A lysine at the end of a short helix stands out at this site on ethanolamine-phosphate cytidylyltransferase from Mytilus galloprovincialis. It offers a partner both a positive charge and a long hydrocarbon stem, and here that partner is a helical minibinder of 64 residues. All structures and binding effects described here are computed predictions, not experimental observations.

The target sequence is: MSSKRTQSEAGDAGRKKKKQVRVWVDGCFDMAHFGHANAIRQAKEMGDYLIVGVHSDAEITKNKGPPVYSEEERYKMVRAIKWVDQVVEDAPYVTTLETLEEYDCDFCVHGDDITTTADGTDTYYLVKANGKYK

The starting binder is: SIIETIARIAAQGDLSDDTIFDLIYLIDDIIDEMLANGDYDEEDLKMLRYMIYYLKIELKRRHQ

Predicted complex (target, then binder):
């Protein structure tokens, strides 16, 4: 049954099957190299399908200052990494529950880039509180 | 301070590519920690952003 009820039923099919574990990771990936590839490999080992979000130039500039490689270059470099199954371009700087739901990911894995946004919103806190952050 | 130490090392003119990469990652980690803590000196953040950008540009120049 595809329809959602206002309250969950125990044992409902709304729970994700365990045959494919989908993992989300994101980052800037400016100057991608072996360290980035190794972190991606480790994230892939935690699941079956790895989705990597790559931040836009605008998001990086706002948070850390301008990147040296353009977002198009960074998207292409990440897409070339062996263990990456899918690249999401212009990924939000901070992963949200909406992001995980949109891409049907079971959880996100991050090298502890737990950054409170400039507006004081901690989107990783919401992901952590729902058990979807590892 | 760690920032003054990093600045002194980064100012050396003969850094290897490996050392520059190490500095870039170290600085990136420090910036991430500063932003996560929210309690940081704005001048320190500006200095770190300048240094990491300069180091990245230097590596890009070497590898044209």
């Amino acid at each position: 049954m595809s329809s959602k009820r206002t309250q969950s039923e125990a044992g409902d099919a709304g729970r994700k099957k365990k045959k494919q574990v989908r993992v989300w990771v994101d980052g800037c990936f400016d100057m991608a190299h072996f360290g980035h590839a190794n972190a991606i490999r480790q994230a892939k080992e935690m699941g079956d399908y790895l989705i990597v979000g790559v931040h836009s130039d605008a998001e990086i500039t706002k948070n850390k200052g301008p990147p040296v490689y353009s977002e198009e270059e960074r998207y292409k470099m990440v897409r070339a990494i062996k263990w990456v199954d899918q690249v999401v371009e212009d990924a939000p700087y901070v992963t949200t529950l909406e992001t995980l739901e949109e891409y049907d990911c079971d959880f996100c894995v991050h090298g502890d880039d737990i950054t409170t946004t400039a507006d004081g919103t901690d989107t990783y806190y919401l992901v952590k509180a729902n058990g979807k952050y590892k | 301070s760690i920032i003054e130490t990093i600045a002194r090392i980064a100012a050396q003119g003969d850094l290897s590519d490996d050392t520059i990469f190490d500095l870039i990652y170290l600085i990136d980690d420090i910036i991430d920690e500063m932003l996560a803590n929210g309690d940081y000196d704005e001048e320190d953040l500006k200095m770190l952003r300048y240094m990491i950008y300069y180091l990245k540009i230097e590596l890009k120049r070497r590898h044209q």

That lysine, K64, forms salt bridges with D28 and D32 on the binder's second helix, while the third helix lies against target loops carrying M31 and V68. Each step changes the incumbent, the best design so far. Changed residues always belong to the binder, and the residues they touch belong to the target.

What comes of Y25R+I52R+K56L, when Y25 hydrogen-bonds to H33 and H36, I52 has no steady partner, and K56 pairs with D30? The design ranks better and becomes the incumbent. In a shifted pose, R25 only grazes T115, R52 lies against K64, and L56 covers D30, M31 and V68. Leucine may suit that largely greasy patch, though no single change can take the credit.

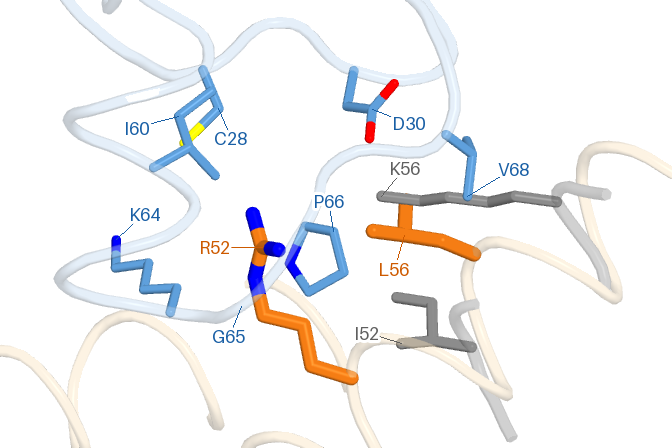
K56L and I52R near target D30, K64 and V68, with old side chains gray, new ones orange and target residues blue. Each close-up shows one of several predicted models, with close polar atoms joined by dashes; a bond that most other predictions lack is treated as absent in the text.

L59, on the third helix, rests on M31, so what does the shorter side chain of L59V do? It is predicted to weaken binding. Valine still touches M31, so the contacts alone do not explain the loss.

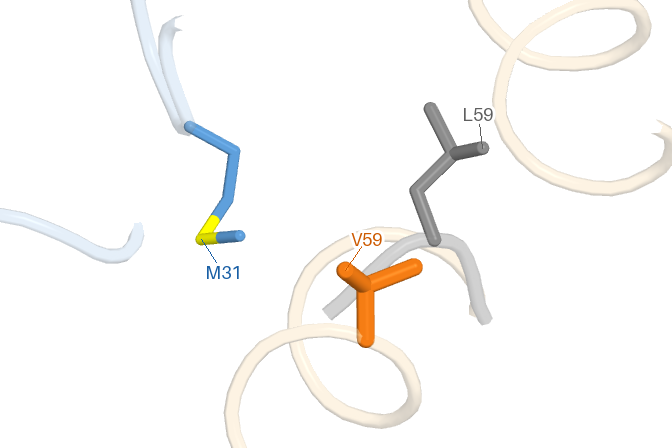
L59V beside target M31.

How about R25I+R49Y+Y53S, where R25 grazes T115, R49 hydrogen-bonds to the backbone of K62 and N63, and Y53 covers P66 and V68? This ranks far worse, with no reliable placement of the binder. Losing arginine's backbone bonds or the ring at 53 could each be responsible.

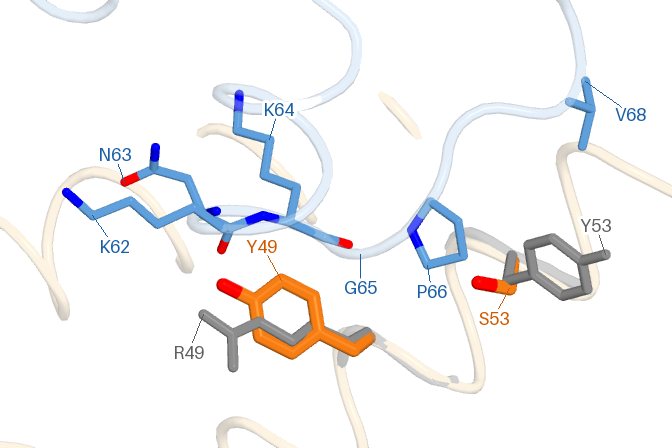
R49Y and Y53S, laid onto the incumbent's pose, near target K62, N63, P66 and V68.

D32 pairs with K64 and hydrogen-bonds to Y93, so what follows from D32G? Predicted binding weakens sharply, and the pose becomes uncertain. Glycine can make neither side-chain interaction, and its flexibility may also loosen the second helix.

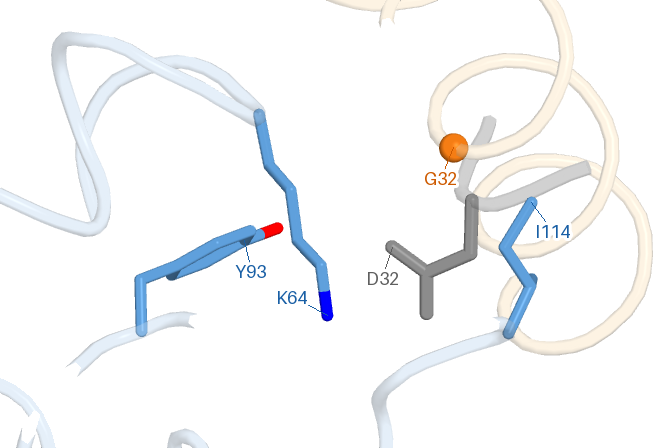
D32G with target K64, Y93 and I114.

What does R49Q+L56H+K60V do to the third helix, where R49 holds the target backbone, L56 covers M31, and K60 lies along V68 and Y69? The variant ranks far worse and finds no convincing fit. Shorter side chains at 49 and 60 may fall short of their partners, and histidine may be too polar at 56.

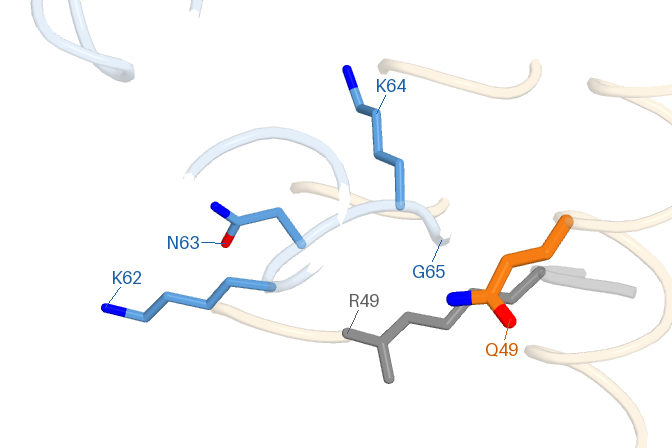
R49Q beside target K62, N63, K64 and G65.

With R52 against K64, and D29 and K46 lacking steady partners, where does D29A+K46E+R52H land? It ranks far worse, and its contacts cannot be trusted. Suspicion falls on R52H, the only change at a contact, although K46E also reverses a charge.

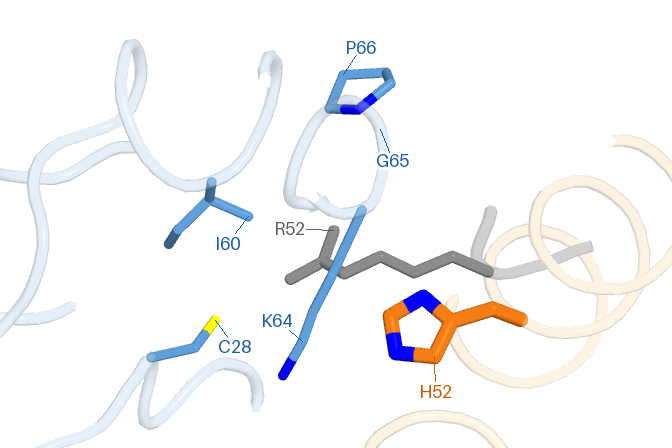
R52H near target C28, I60 and K64.

And D28W+I57V+K60L, given that D28 pairs with K64, I57 touches V68, and K60 hydrogen-bonds to the V68 backbone? It is predicted to weaken binding greatly, leaving no dependable pose. Two polar interactions are given up and a bulky ring is added, any of which might matter.

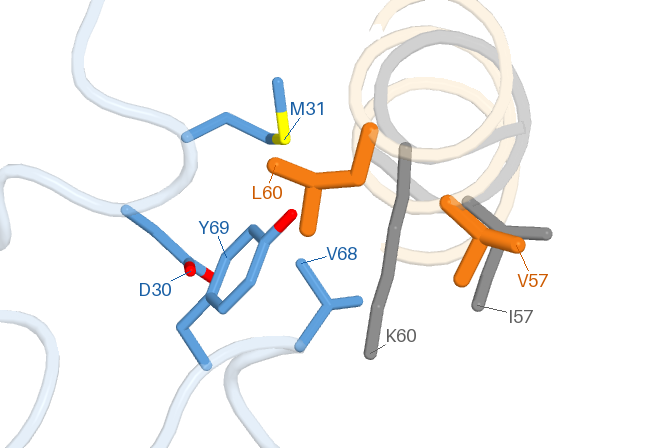
K60L and I57V, laid onto the incumbent's pose, near target M31, V68 and Y69.

What happens when D29E+R49A+L56P alters the unengaged D29, the backbone-binding R49 and the leucine over M31 and V68? The result ranks far worse, with the binder's position unresolved. Alanine cannot replace arginine's hydrogen bonds, and proline probably disturbs the third helix.

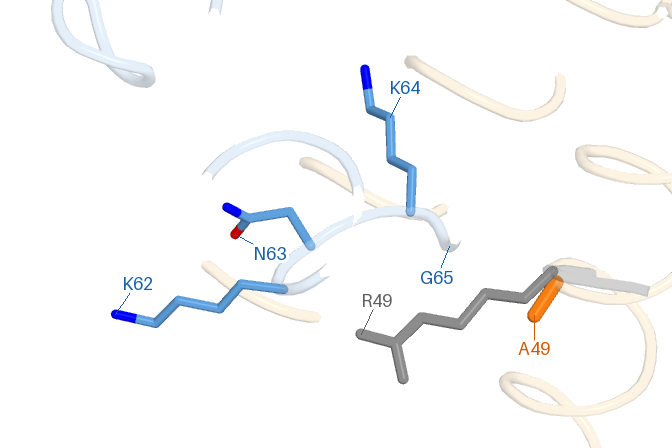
R49A, laid onto the incumbent's pose, beside target K62, N63 and K64.

D28 meets K64, while L56 and I57 share V68, so how does D28E+L56M+I57P fare? Binding is predicted to be much weaker, and no clear complex emerges. Proline within a helix is the likeliest cause, so the two milder changes cannot be judged.

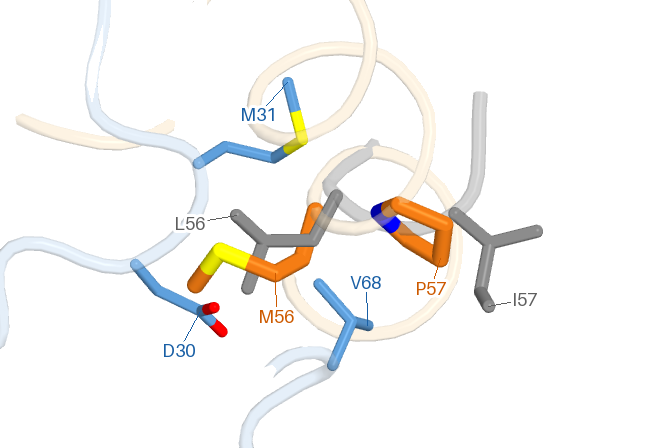
L56M and I57P, laid onto the incumbent's pose, with target D30, M31 and V68.

What of G13P+D29A+L59F, where neither the loop residue G13 nor D29 has a steady contact, and L59 touches M31? It is predicted to strengthen binding, and all three changes carry forward. F59 spans M31, A32 and H33. Elsewhere, binder D18 gains a hydrogen bond to H33, and binder F21 extends to G35 and H36. The broader ring plausibly helps, though this step does not isolate it.

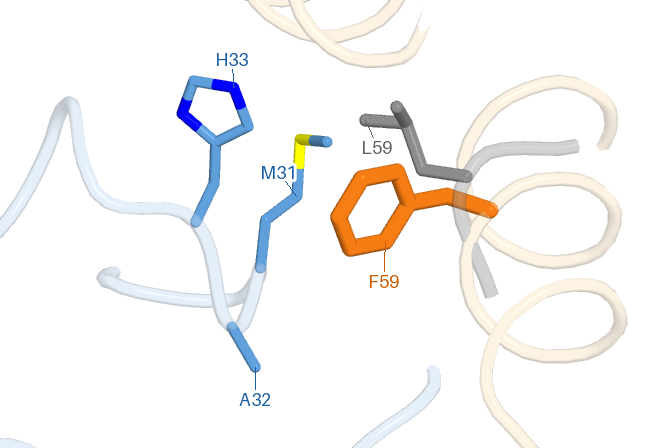
L59F with target M31, A32 and H33.

On the second helix, D17 skims H33, I20 skims M31 and I31 leans on K64, so what does D17T+I20L+I31E bring? It ranks far worse, without a credible pose. A glutamate near lysine sounds attractive, but position 31 may need to present a nonpolar surface to the lysine's stem.

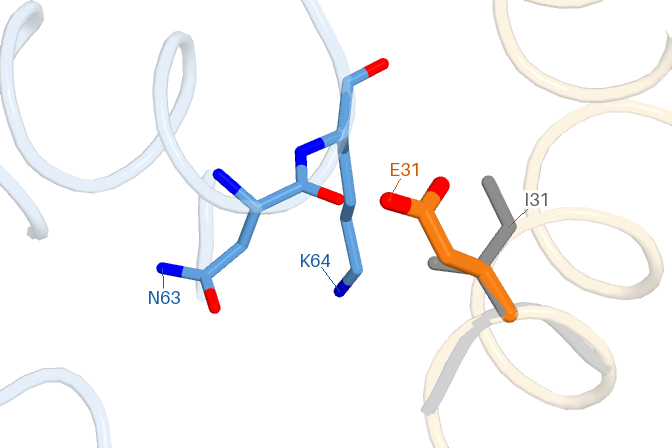
I31E, laid onto the incumbent's pose, beside target N63 and K64.

R52 now forms a salt bridge with D30 as well as touching K64, so what is the effect of R52E? This change alone is predicted to weaken binding severely, and the binder has no settled placement. The reversed charge probably turns attraction to D30 into repulsion.

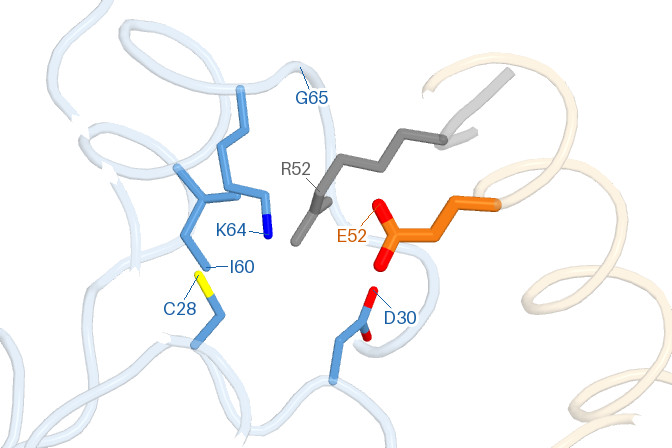
R52E near target D30, I60 and K64.

F21, on the second helix, spreads across M31, H33, G35 and H36, so how does a different ring fare in F21H? It ranks worse. H21 keeps only M31, although binder R49 picks up G65. A smaller, more polar ring seems to cover this surface less well.

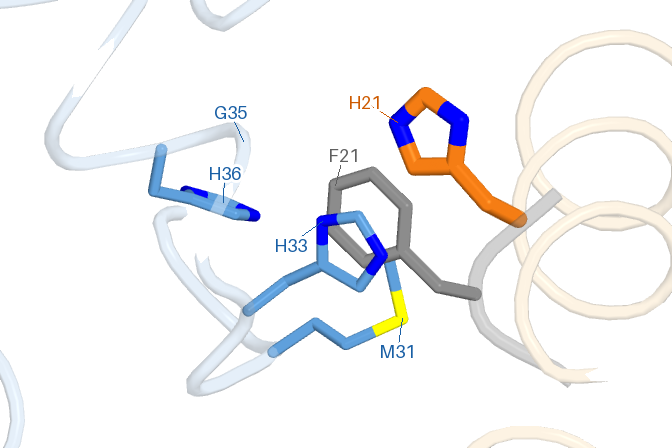
F21H with target M31, H33, G35 and H36.

What if F59L restores leucine where the ring touches M31, A32 and H33? Predicted binding weakens. L59 merely brushes M31 and F34, and the binder loses the D18 bond to H33, the I24 contact with M31 and the R52 bridge to D30. This suggests that phenylalanine contributes to the earlier gain, perhaps by steadying neighboring contacts.

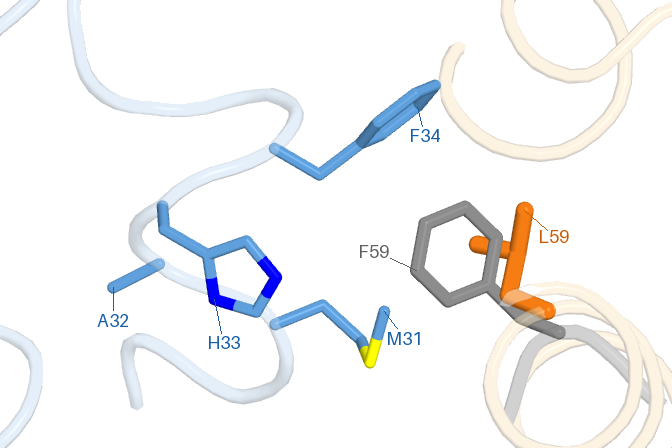
F59L with target M31, A32, H33 and F34.

How does D17S+I31L+K60M compare, with D17 at the edge of H33, I31 on K64, and K60 along V68 and Y69? It ranks far worse and yields no trustworthy arrangement. Methionine lacks lysine's amine for bonding to the V68 backbone, and leucine reshapes position 31, but these possible causes cannot be separated.

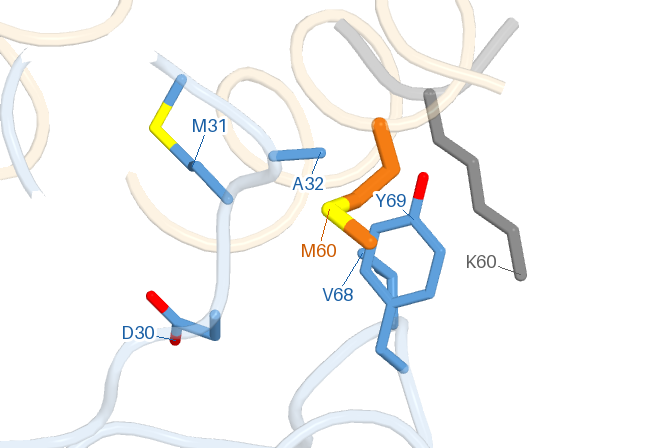
K60M, laid onto the incumbent's pose, near target M31, V68 and Y69.

What happens if F59N puts a small amide in place of the ring over M31, A32 and H33? The design ranks better and takes over as incumbent. N59 touches M31 and A32 and hydrogen-bonds to the A32 backbone, while binder H63 also meets A32. Engaging A32 may matter more than size or greasiness, since asparagine and phenylalanine do so and leucine and valine do not.

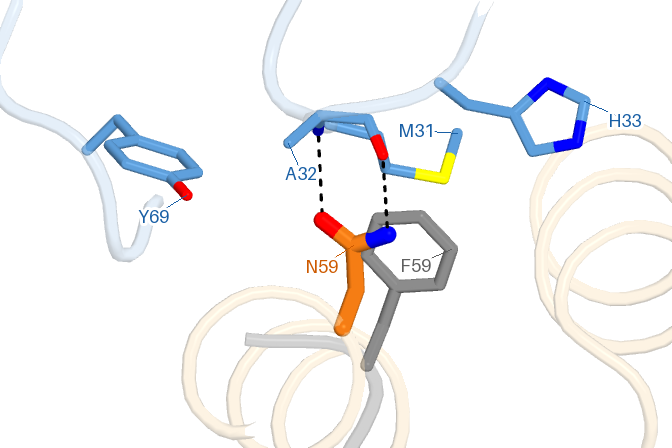
F59N with target M31, A32, H33 and Y69.

And what does an amide do in F21Q, replacing the ring across M31, H33, G35 and H36? It is predicted to weaken binding greatly. The pose shifts and Q21 retains only M31. Binder R25 gains a bond to the G35 backbone, but D18 and N59 lose their hydrogen bonds to the target. The phenyl ring apparently keeps this end of the binder aligned.

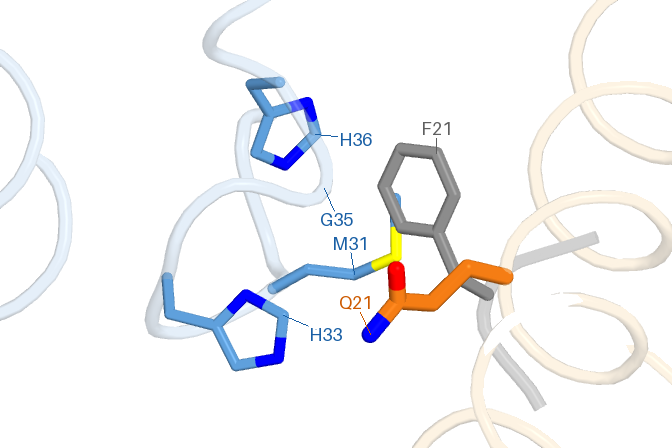
F21Q with target M31, H33, G35 and H36.

Where does D17A+F21I+D28E fall, with D17 grazing H33, F21 on that same patch and D28 against K64? It ranks far worse. A17 has no steady contact, I21 reaches M31 and G35 but neither histidine, and E28 still meets K64. The hydrogen bonds from binder D18 and N59 again disappear. Loss of the ring is a plausible cause, in line with the single changes at 21.

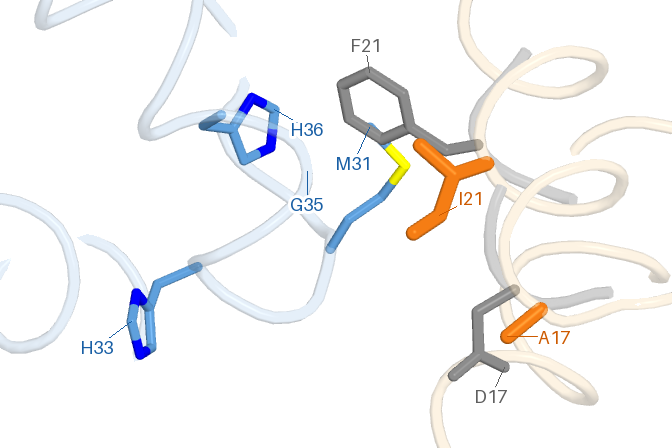
F21I and D17A near target M31, H33, G35 and H36.

What results from D28L+R49S+L56I, when D28 touches K64, R49 holds the K62 and N63 backbone, and L56 covers D30, M31 and V68? Modelled binding is far weaker, with no well-defined complex. Serine is probably too short to stand in for arginine, though the other changes may contribute.

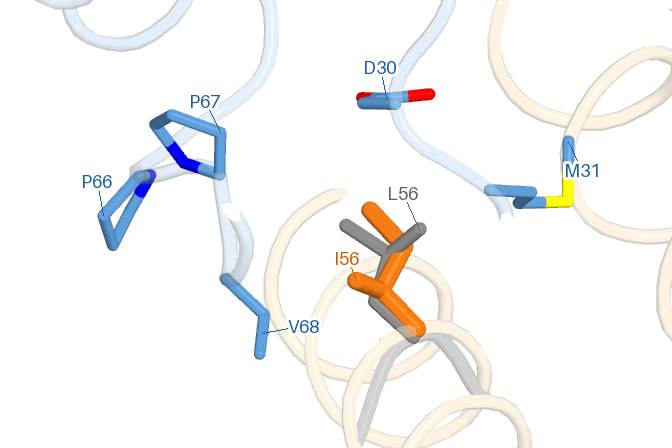
L56I, laid onto the incumbent's pose, near target D30, M31 and V68.

The best design overall carries G13P+Y25R+D29A+I52R+K56L+L59N. It ranks far better than the start, and its interface is predicted with confidence.

Its sequence is: SIIETIARIAAQPDLSDDTIFDLIRLIDAIIDEMLANGDYDEEDLKMLRYMRYYLLIENKRRHQ

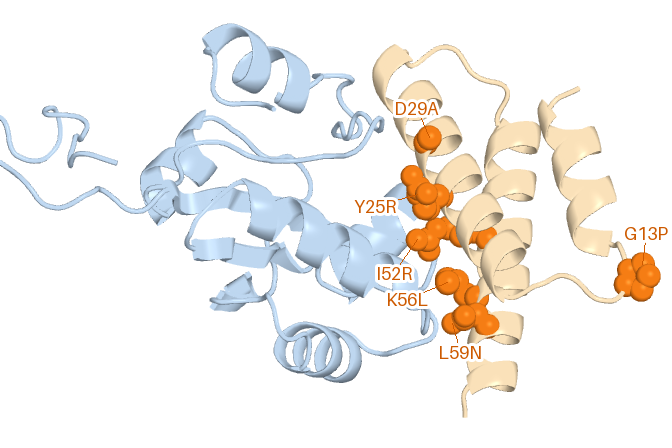
The whole final complex, with the target pale blue, the binder pale orange and side chains that differ from the start as orange spheres.

What, then, does this target want from a binder? The clearest evidence comes from single changes. The predictions favor phenylalanine at 21 across M31, H33, G35 and H36, aspartate at 32 for K64 and Y93, and arginine at 52 beside D30 and K64. At 59 they favor a side chain that engages A32, with asparagine and its backbone hydrogen bond the best of those tried.

Less firmly, because these positions change only in combination, the predictions favor arginine at 49 for the K62 and N63 backbone, and aspartate at 28 and isoleucine at 31 against K64. Around target V68 they favor tyrosine at 53, nonpolar side chains at 56 and 57, and lysine at 60. They argue against a negative charge at 52, glycine at 32, a smaller or more polar residue at 21 and, probably, proline within the third helix.